# Side-chain swaps in a minibinder against an acyl-CoA thioesterase

The binder covers a stretch of β-sheet, the loops beside it and the edge of a helix on its target, an acyl-CoA thioesterase from Gammaproteobacteria. It is a 67-residue minibinder with three helices.

Target sequence: MFEMTVEPRFAETDALGHIGNTTFPIWFEAARDPICRIFHPPMTLHDWPLILARLSIDFVAQTYLGAPVTVRTHIKRLGNSSCELVHEAWQKGAPVARATAVLVHFNYTTGRSAPIPDRVRAQLQEHLQEEPVAAAES

Starting binder: MTERERRELRRLSRRLLRLIRRAGYTVALPGHPELVEAFDAWSEASEAGNFRAARRELRKLIRLYAQ

Computed backbone of the complex, before any changes:
Amino acid sequence: MFEMTVEPRFAETDALGHIGNTTFPIWFEAARDPICRIFHPPMTLHDWPLILARLSIDFVAQTYLGAPVTVRTHIKRLGNSSCELVHEAWQKGAPVARATAVLVHFNYTTGRSAPIPDRVRAQLQEHLQEEPVAAAES
Amino acid sequence: MTERERRELRRLSRRLLRLIRRAGYTVALPGHPELVEAFDAWSEASEAGNFRAARRELRKLIRLYAQ
Repeated sequence: MFEMTVEPRFAETDALGHIGNTTFPIWFEAARDPICRIFHPPMTLHDWPLILARLSIDFVAQTYLGAPVTVRTHIKRLGNSSCELVHEAWQKGAPVARATAVLVHFNYTTGRSAPIPDRVRAQLQEHLQEEPVAAAES
Repeated sequence: MTERERRELRRLSRRLLRLIRRAGYTVALPGHPELVEAFDAWSEASEAGNFRAARRELRKLIRLYAQ
């Protein structure tokens, strides 16, 4: 699991006095950096091997200026080319938002989704929190 | 797989990427499990050199994002 702390900014407030919903995709993008670095240690753009296929955000409480927000990120599932992850945003010990994101490993040279390499998969598995349903004892 | 088939898959892939970028953070895409399955199946078909399967999954993805 990865953790990032951000300080909300005045410019990020909306007309209702809360941190605007459009701020969270930006925070979650930054929170994905450690996972992106596992996929692509050089972090170079010309050969970037990922697409963000989906981001789904549930806003569960209002977020306010004046206290830090902690974003926790873990991997929910690993497919052949896909990496599903969860972001949880917390302020003052309470959840304020939860997101699911789908990263797809993408081969820049061939222009198609590609299997997650074994070395990358092994590192990603260290951050996998969704366990299989308990195996039937058979 | 022929060079013509590779060009067609690449054209479809570029179209898909444009649709994904246009969708951005649209949070209500239907068929989330279907989307993940299609990306994985596309990867498997591509690794196997299976043009028709890769095209099928790409077209499915394009339909999902074009809705």

All complexes here are computer models, and the binding outcomes are predicted from them rather than measured. Each candidate swaps residues in the incumbent, the best binder so far, and is compared with it.

## E to Y at position 47

Given E to Y at position 47, the binder is predicted to bind the target worse. The glutamate, in helix 2, rests against target P115. An aromatic ring can stack on proline, but this candidate cannot be placed reliably on the target, so its contacts offer no explanation. The swap is dropped.

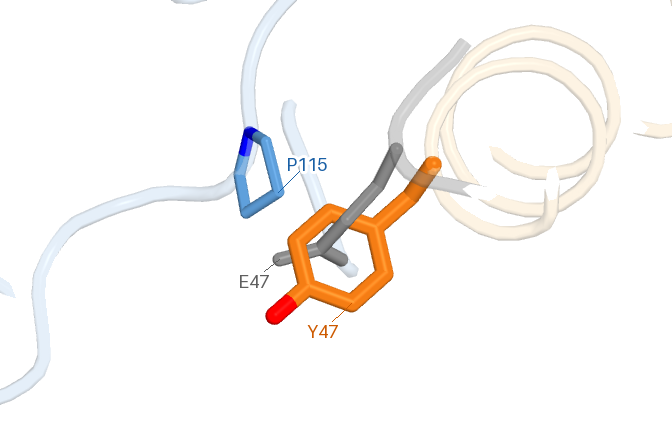
E to Y at position 47 beside target P115, with the old side chain gray, the new one orange and target residues blue. Throughout, dashed lines are the polar contacts of just the one model drawn; the text counts only contacts that most of the models share.

## H to Q at position 32

The predicted annotation for H to Q at position 32 is affinity-enhancing. In helix 2, histidine touches and hydrogen-bonds to target R54 alone. Glutamine lies against target R54 and V102 and hydrogen-bonds to E84 and T100. Its flexible amide, both donor and acceptor, probably bridges these strands better than a ring. This candidate becomes the incumbent.

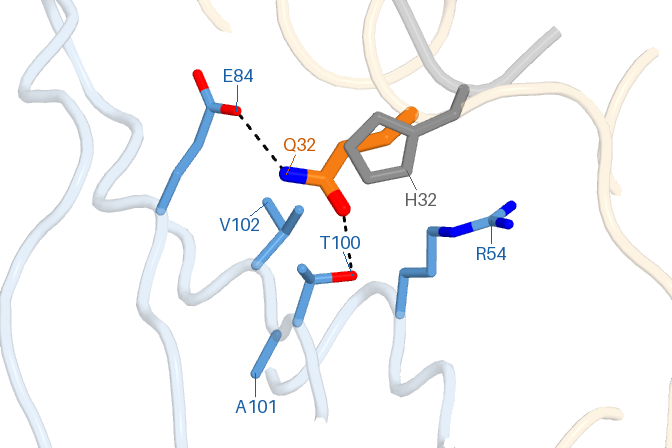
H to Q at position 32, with target R54, E84, T100 and V102.

## Y to F at position 25

The binder receives Y to F at position 25, and computed binding is about unchanged. Either ring at this loop position sits against target P25 and L55, suggesting that the hydroxyl adds little. Binder Q32 gains a hydrogen bond to target R54 without evident benefit. Tyrosine stays.

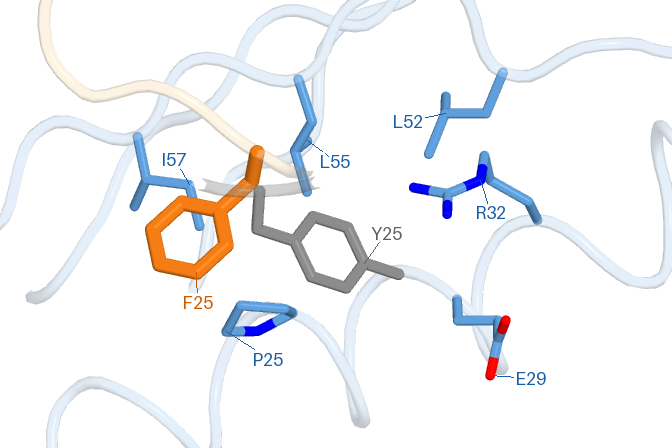
Y to F at position 25, with target residues including P25, L55 and I57.

## E to D at position 44

With E to D at position 44, predicted recognition of the target is far poorer than the incumbent's. Glutamate reaches from helix 2 to target N80. Aspartate keeps the charge but is one methylene shorter. Reach may matter, though the model is too uncertain to show it. Glutamate stays.

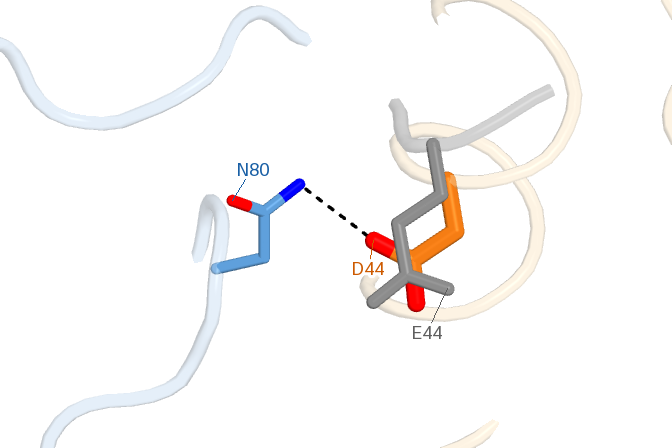
E to D at position 44, beside target N80.

## V to T at position 27

V to T at position 27 is expected to leave the binder far better able to bind. Neither residue at this loop position touches the target consistently. Elsewhere, binder Q32 gains a hydrogen bond to target R54, and binder S43 gains one to target S81 plus contact with A114. Binder Y25 leaves target P25 and L55. The effect seems indirect, perhaps because a hydroxyl in place of a methyl changes how the loop settles. The swap is kept.

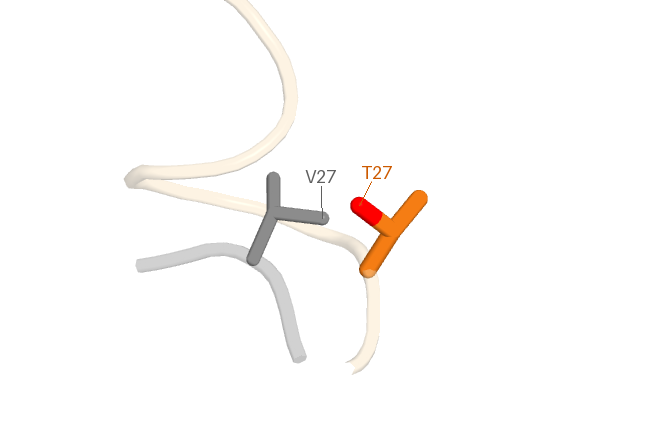
V to T at position 27, with no target residue near enough to draw.

## L to I at position 35

The form with L to I at position 35 is predicted to grip the target less tightly. Leucine in helix 2 meets target V102, whereas isoleucine only grazes target R54. Branching nearer the backbone probably spoils that hydrophobic fit. Binder Y25 regains target P25 and L55, but this does not compensate, and leucine stays.

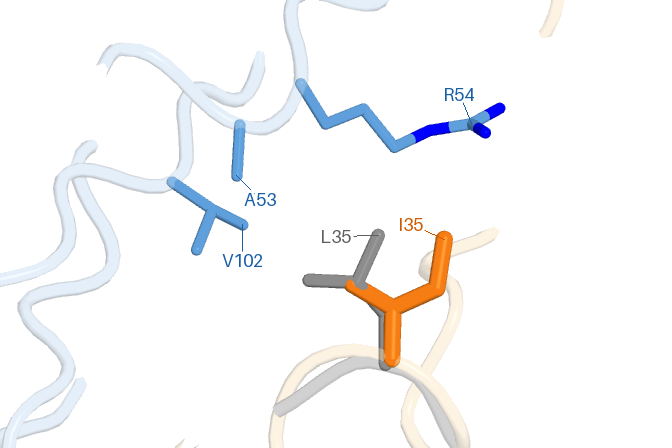
L to I at position 35, with target A53, R54 and V102.

## E to K at position 44

Given E to K at position 44, the binder is expected to bind worse. Lysine still touches target N80, but binder Q32 loses its hydrogen bond to target R54. Taken with the aspartate result, this suggests that both length and negative charge count here. The incumbent stands.

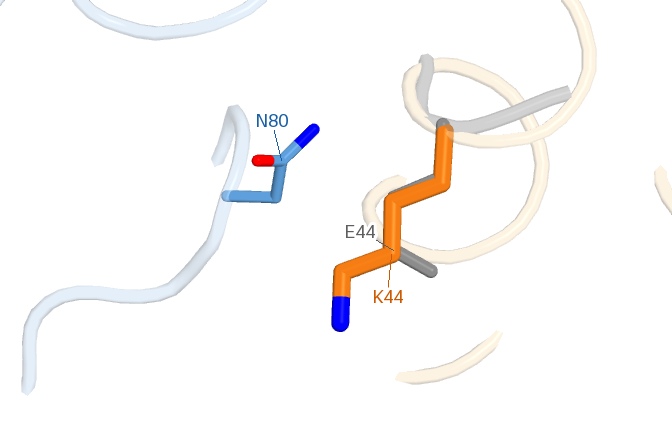
E to K at position 44, beside target N80.

## F to A at position 39

The predicted annotation for F to A at position 39 is strongly affinity-reducing. This helix 2 phenylalanine covers target I51, A53 and V104, while its backbone hydrogen-bonds to target S81 and S113. The candidate yields no dependable complex, but a lone methyl would presumably leave that hydrophobic patch unfilled. Phenylalanine stays.

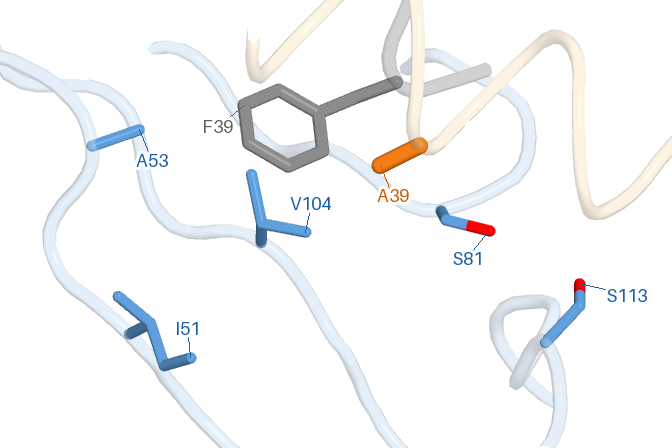
F to A at position 39, with target I51, A53, S81, V104 and S113.

## V to Q at position 36 and W to H at position 42

The binder receives V to Q at position 36 and W to H at position 42, and computed binding declines steeply. In the incumbent's helix 2, V36 touches target E84 and V102, and W42 spreads over target F106, G111, R112 and S113. Both swaps trade nonpolar surface for polar groups, which may weaken packing. The candidate's placement is uncertain, and neither swap can be blamed alone. Both are dropped.

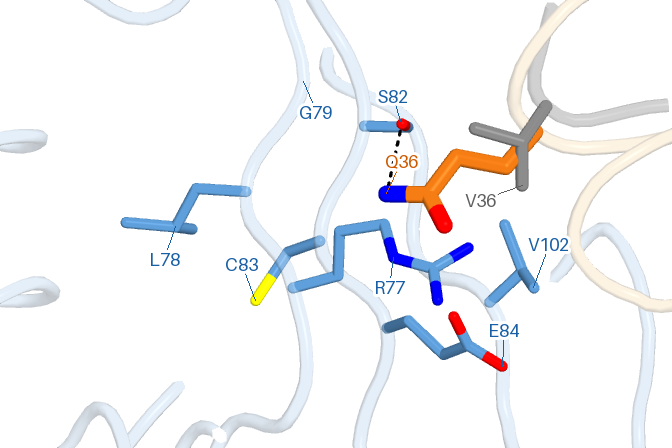
V to Q at position 36, with target residues including S82, E84 and V102.

## F to M at position 39 and E to K at position 44

With F to M at position 39 and E to K at position 44, predicted recognition is far poorer than the incumbent's. Methionine keeps target V104 and the backbone bond to S81 but loses I51, A53 and S113. Lysine still meets target N80. Binder W42 loses target G111, and binder S43 loses target S81 and A114. Lysine alone costs less, so removing the ring probably adds to the damage. Neither swap is kept.

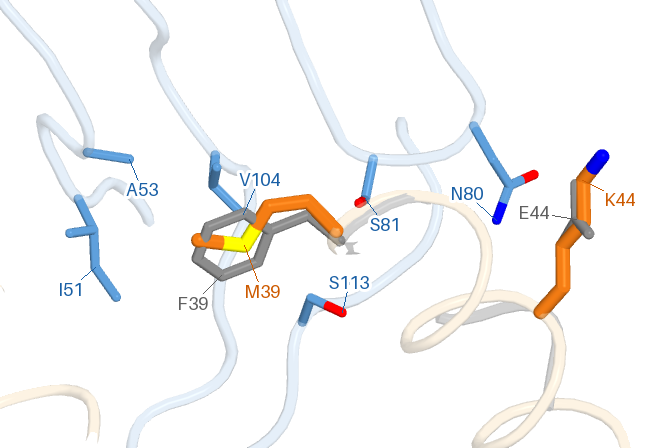
F to M at position 39 and E to K at position 44, with target residues including I51, A53, N80 and V104.

## Y to F at position 65

Y to F at position 65 is expected to leave the binder less able to bind. This helix 3 tyrosine hydrogen-bonds to the backbone of target A53, which phenylalanine can only lean on. Binder Q32 also loses its bond to target R54. New packing by binder I20 and Y25 does not make up the difference, so the hydroxyl appears useful. Tyrosine stays.

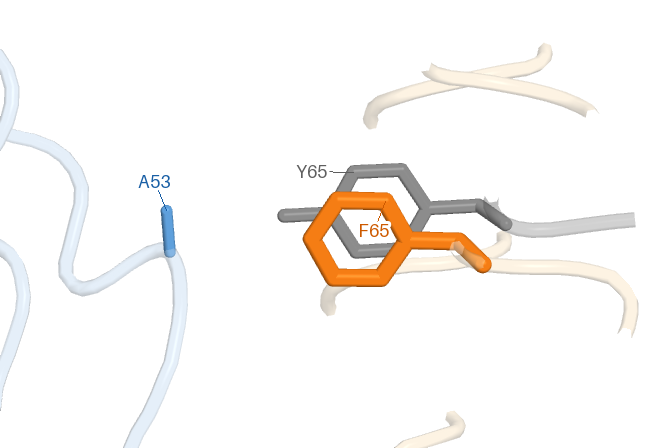
Y to F at position 65, beside target A53.

## Q to H at position 32

The form with Q to H at position 32 is predicted to grip less tightly. The restored histidine keeps target R54 but gives up E84, T100 and V102. Binder Y25 gains target P25, L55 and I57, yet glutamine's bridge across the strands seems worth more. Glutamine stays.

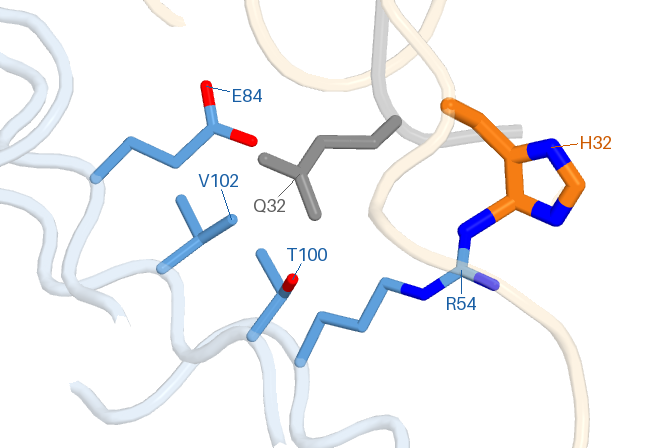
Q to H at position 32, with target R54, E84, T100 and V102.

## T to S at position 26 and P to E at position 30

Given T to S at position 26 and P to E at position 30, the binder is predicted to bind better. Threonine has no lasting target contact, whereas serine pairs backbone to backbone with target L55 and I57, much as an added strand would. Proline's backbone bond to target R54 gives way to a glancing contact from glutamate. Binder Y25 gains target P25, L55 and I57, while binder Q32 loses its bonds to target R54 and E84 and its contact with V102.

Both swaps may free the loop to lie along the target strand, but their contributions cannot be separated. Both carry forward.

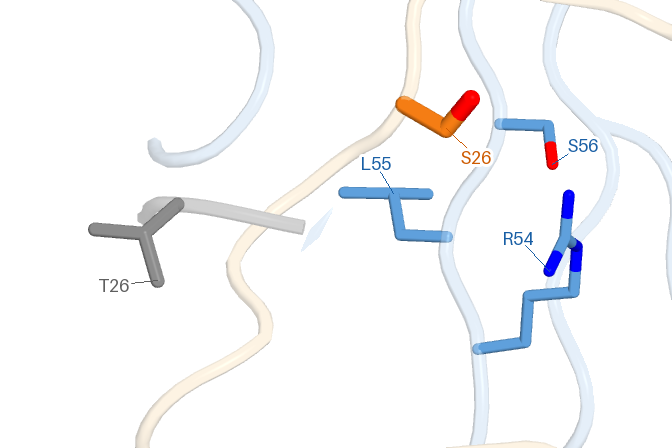
T to S at position 26, with the old binder overlaid on the new pose, beside target R54, L55 and S56.

## R to H at position 10 and Y to M at position 25

The predicted annotation for R to H at position 10 with Y to M at position 25 is strongly affinity-reducing. Arginine in helix 1 hydrogen-bonds to the backbone of target T109 and rests on T110, which the shorter histidine merely brushes. Tyrosine now covers target P25, L55, I57 and F59, of which methionine keeps P25 and I57. Binder S26 loses its bond to target I57, and binder L29 leaves target D58. Either swap could be responsible, and both are dropped.

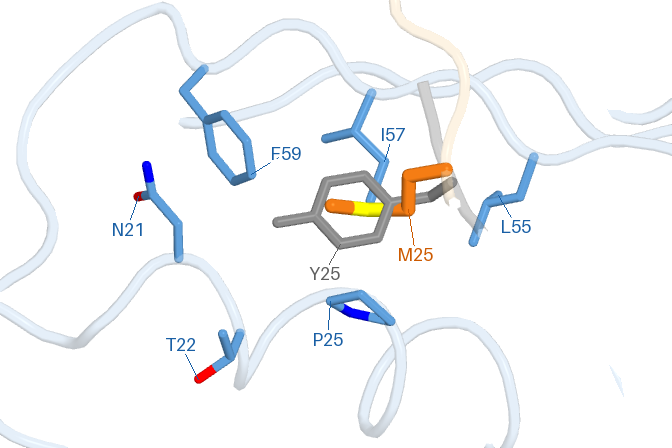
Y to M at position 25, with target residues including P25, L55, I57 and F59.

## Y to I at position 25

The binder receives Y to I at position 25, and computed binding declines. Isoleucine holds target P25 and L55 but misses I57 and F59, suggesting that the patch suits a broad ring. Binder Q32 recovers target E84 and V102, while binder L29 loses target D58. Tyrosine stays.

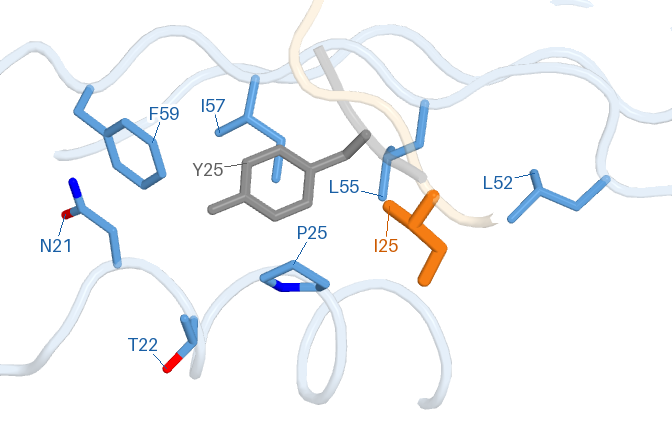
Y to I at position 25, with target residues including P25, L55, I57 and F59.

## A to S at position 28

With A to S at position 28, predicted recognition improves over the incumbent's. The loop alanine only skims target S56, whereas serine's backbone hydrogen-bonds to target R54 and S56. Binder S26 gains a bond to target R54 and binder Q32 regains target E84 and V102, though binder L29 leaves target D58. Since the new serine bonds through its backbone, it probably helps by shaping the loop. The swap is kept.

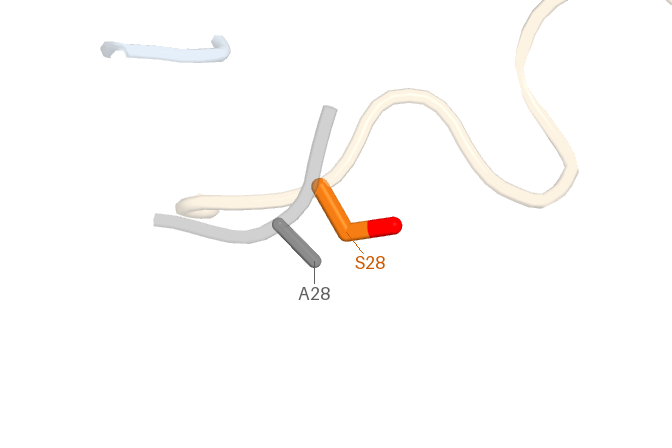
A to S at position 28, with no target residue near enough to draw.

## The combined swaps

The best design carries T to S at position 26, V to T at position 27, A to S at position 28, P to E at position 30 and H to Q at position 32. It is predicted to bind far better than the starting binder, and its interface is modelled with confidence.

Final binder: MTERERRELRRLSRRLLRLIRRAGYSTSLEGQPELVEAFDAWSEASEAGNFRAARRELRKLIRLYAQ

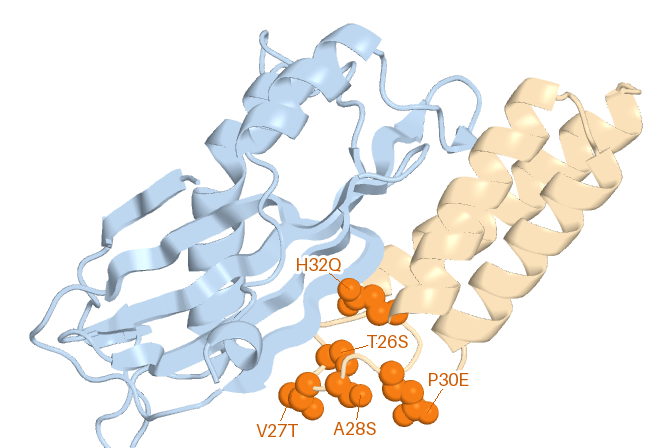
The final complex, with the target pale blue, the binder pale orange and side chains that differ from the start as orange spheres.

## What this target wants from a binder

In the binder's helix 2, the predictions favor phenylalanine at 39 over target I51, A53 and V104, along with glutamine at 32, leucine at 35 and glutamates at 44 and 47. Binder V36, W42 and R10 also look worth keeping, although each is swapped only as part of a pair. Binder D40, never varied, hydrogen-bonds to target N80, S81 and S82. In helix 3, the predictions favor tyrosine at 65, whose hydroxyl reaches the target backbone.

In the binder's loop, they favor an aromatic ring at 25 and small polar residues at 26 to 28, with the backbone bonding along target R54 to I57. Binder S26 is supported only together with E30. The predictions argue against removing the rings at binder positions 25 and 39, shortening E44 or reversing its charge, and making positions 36 and 42 more polar together.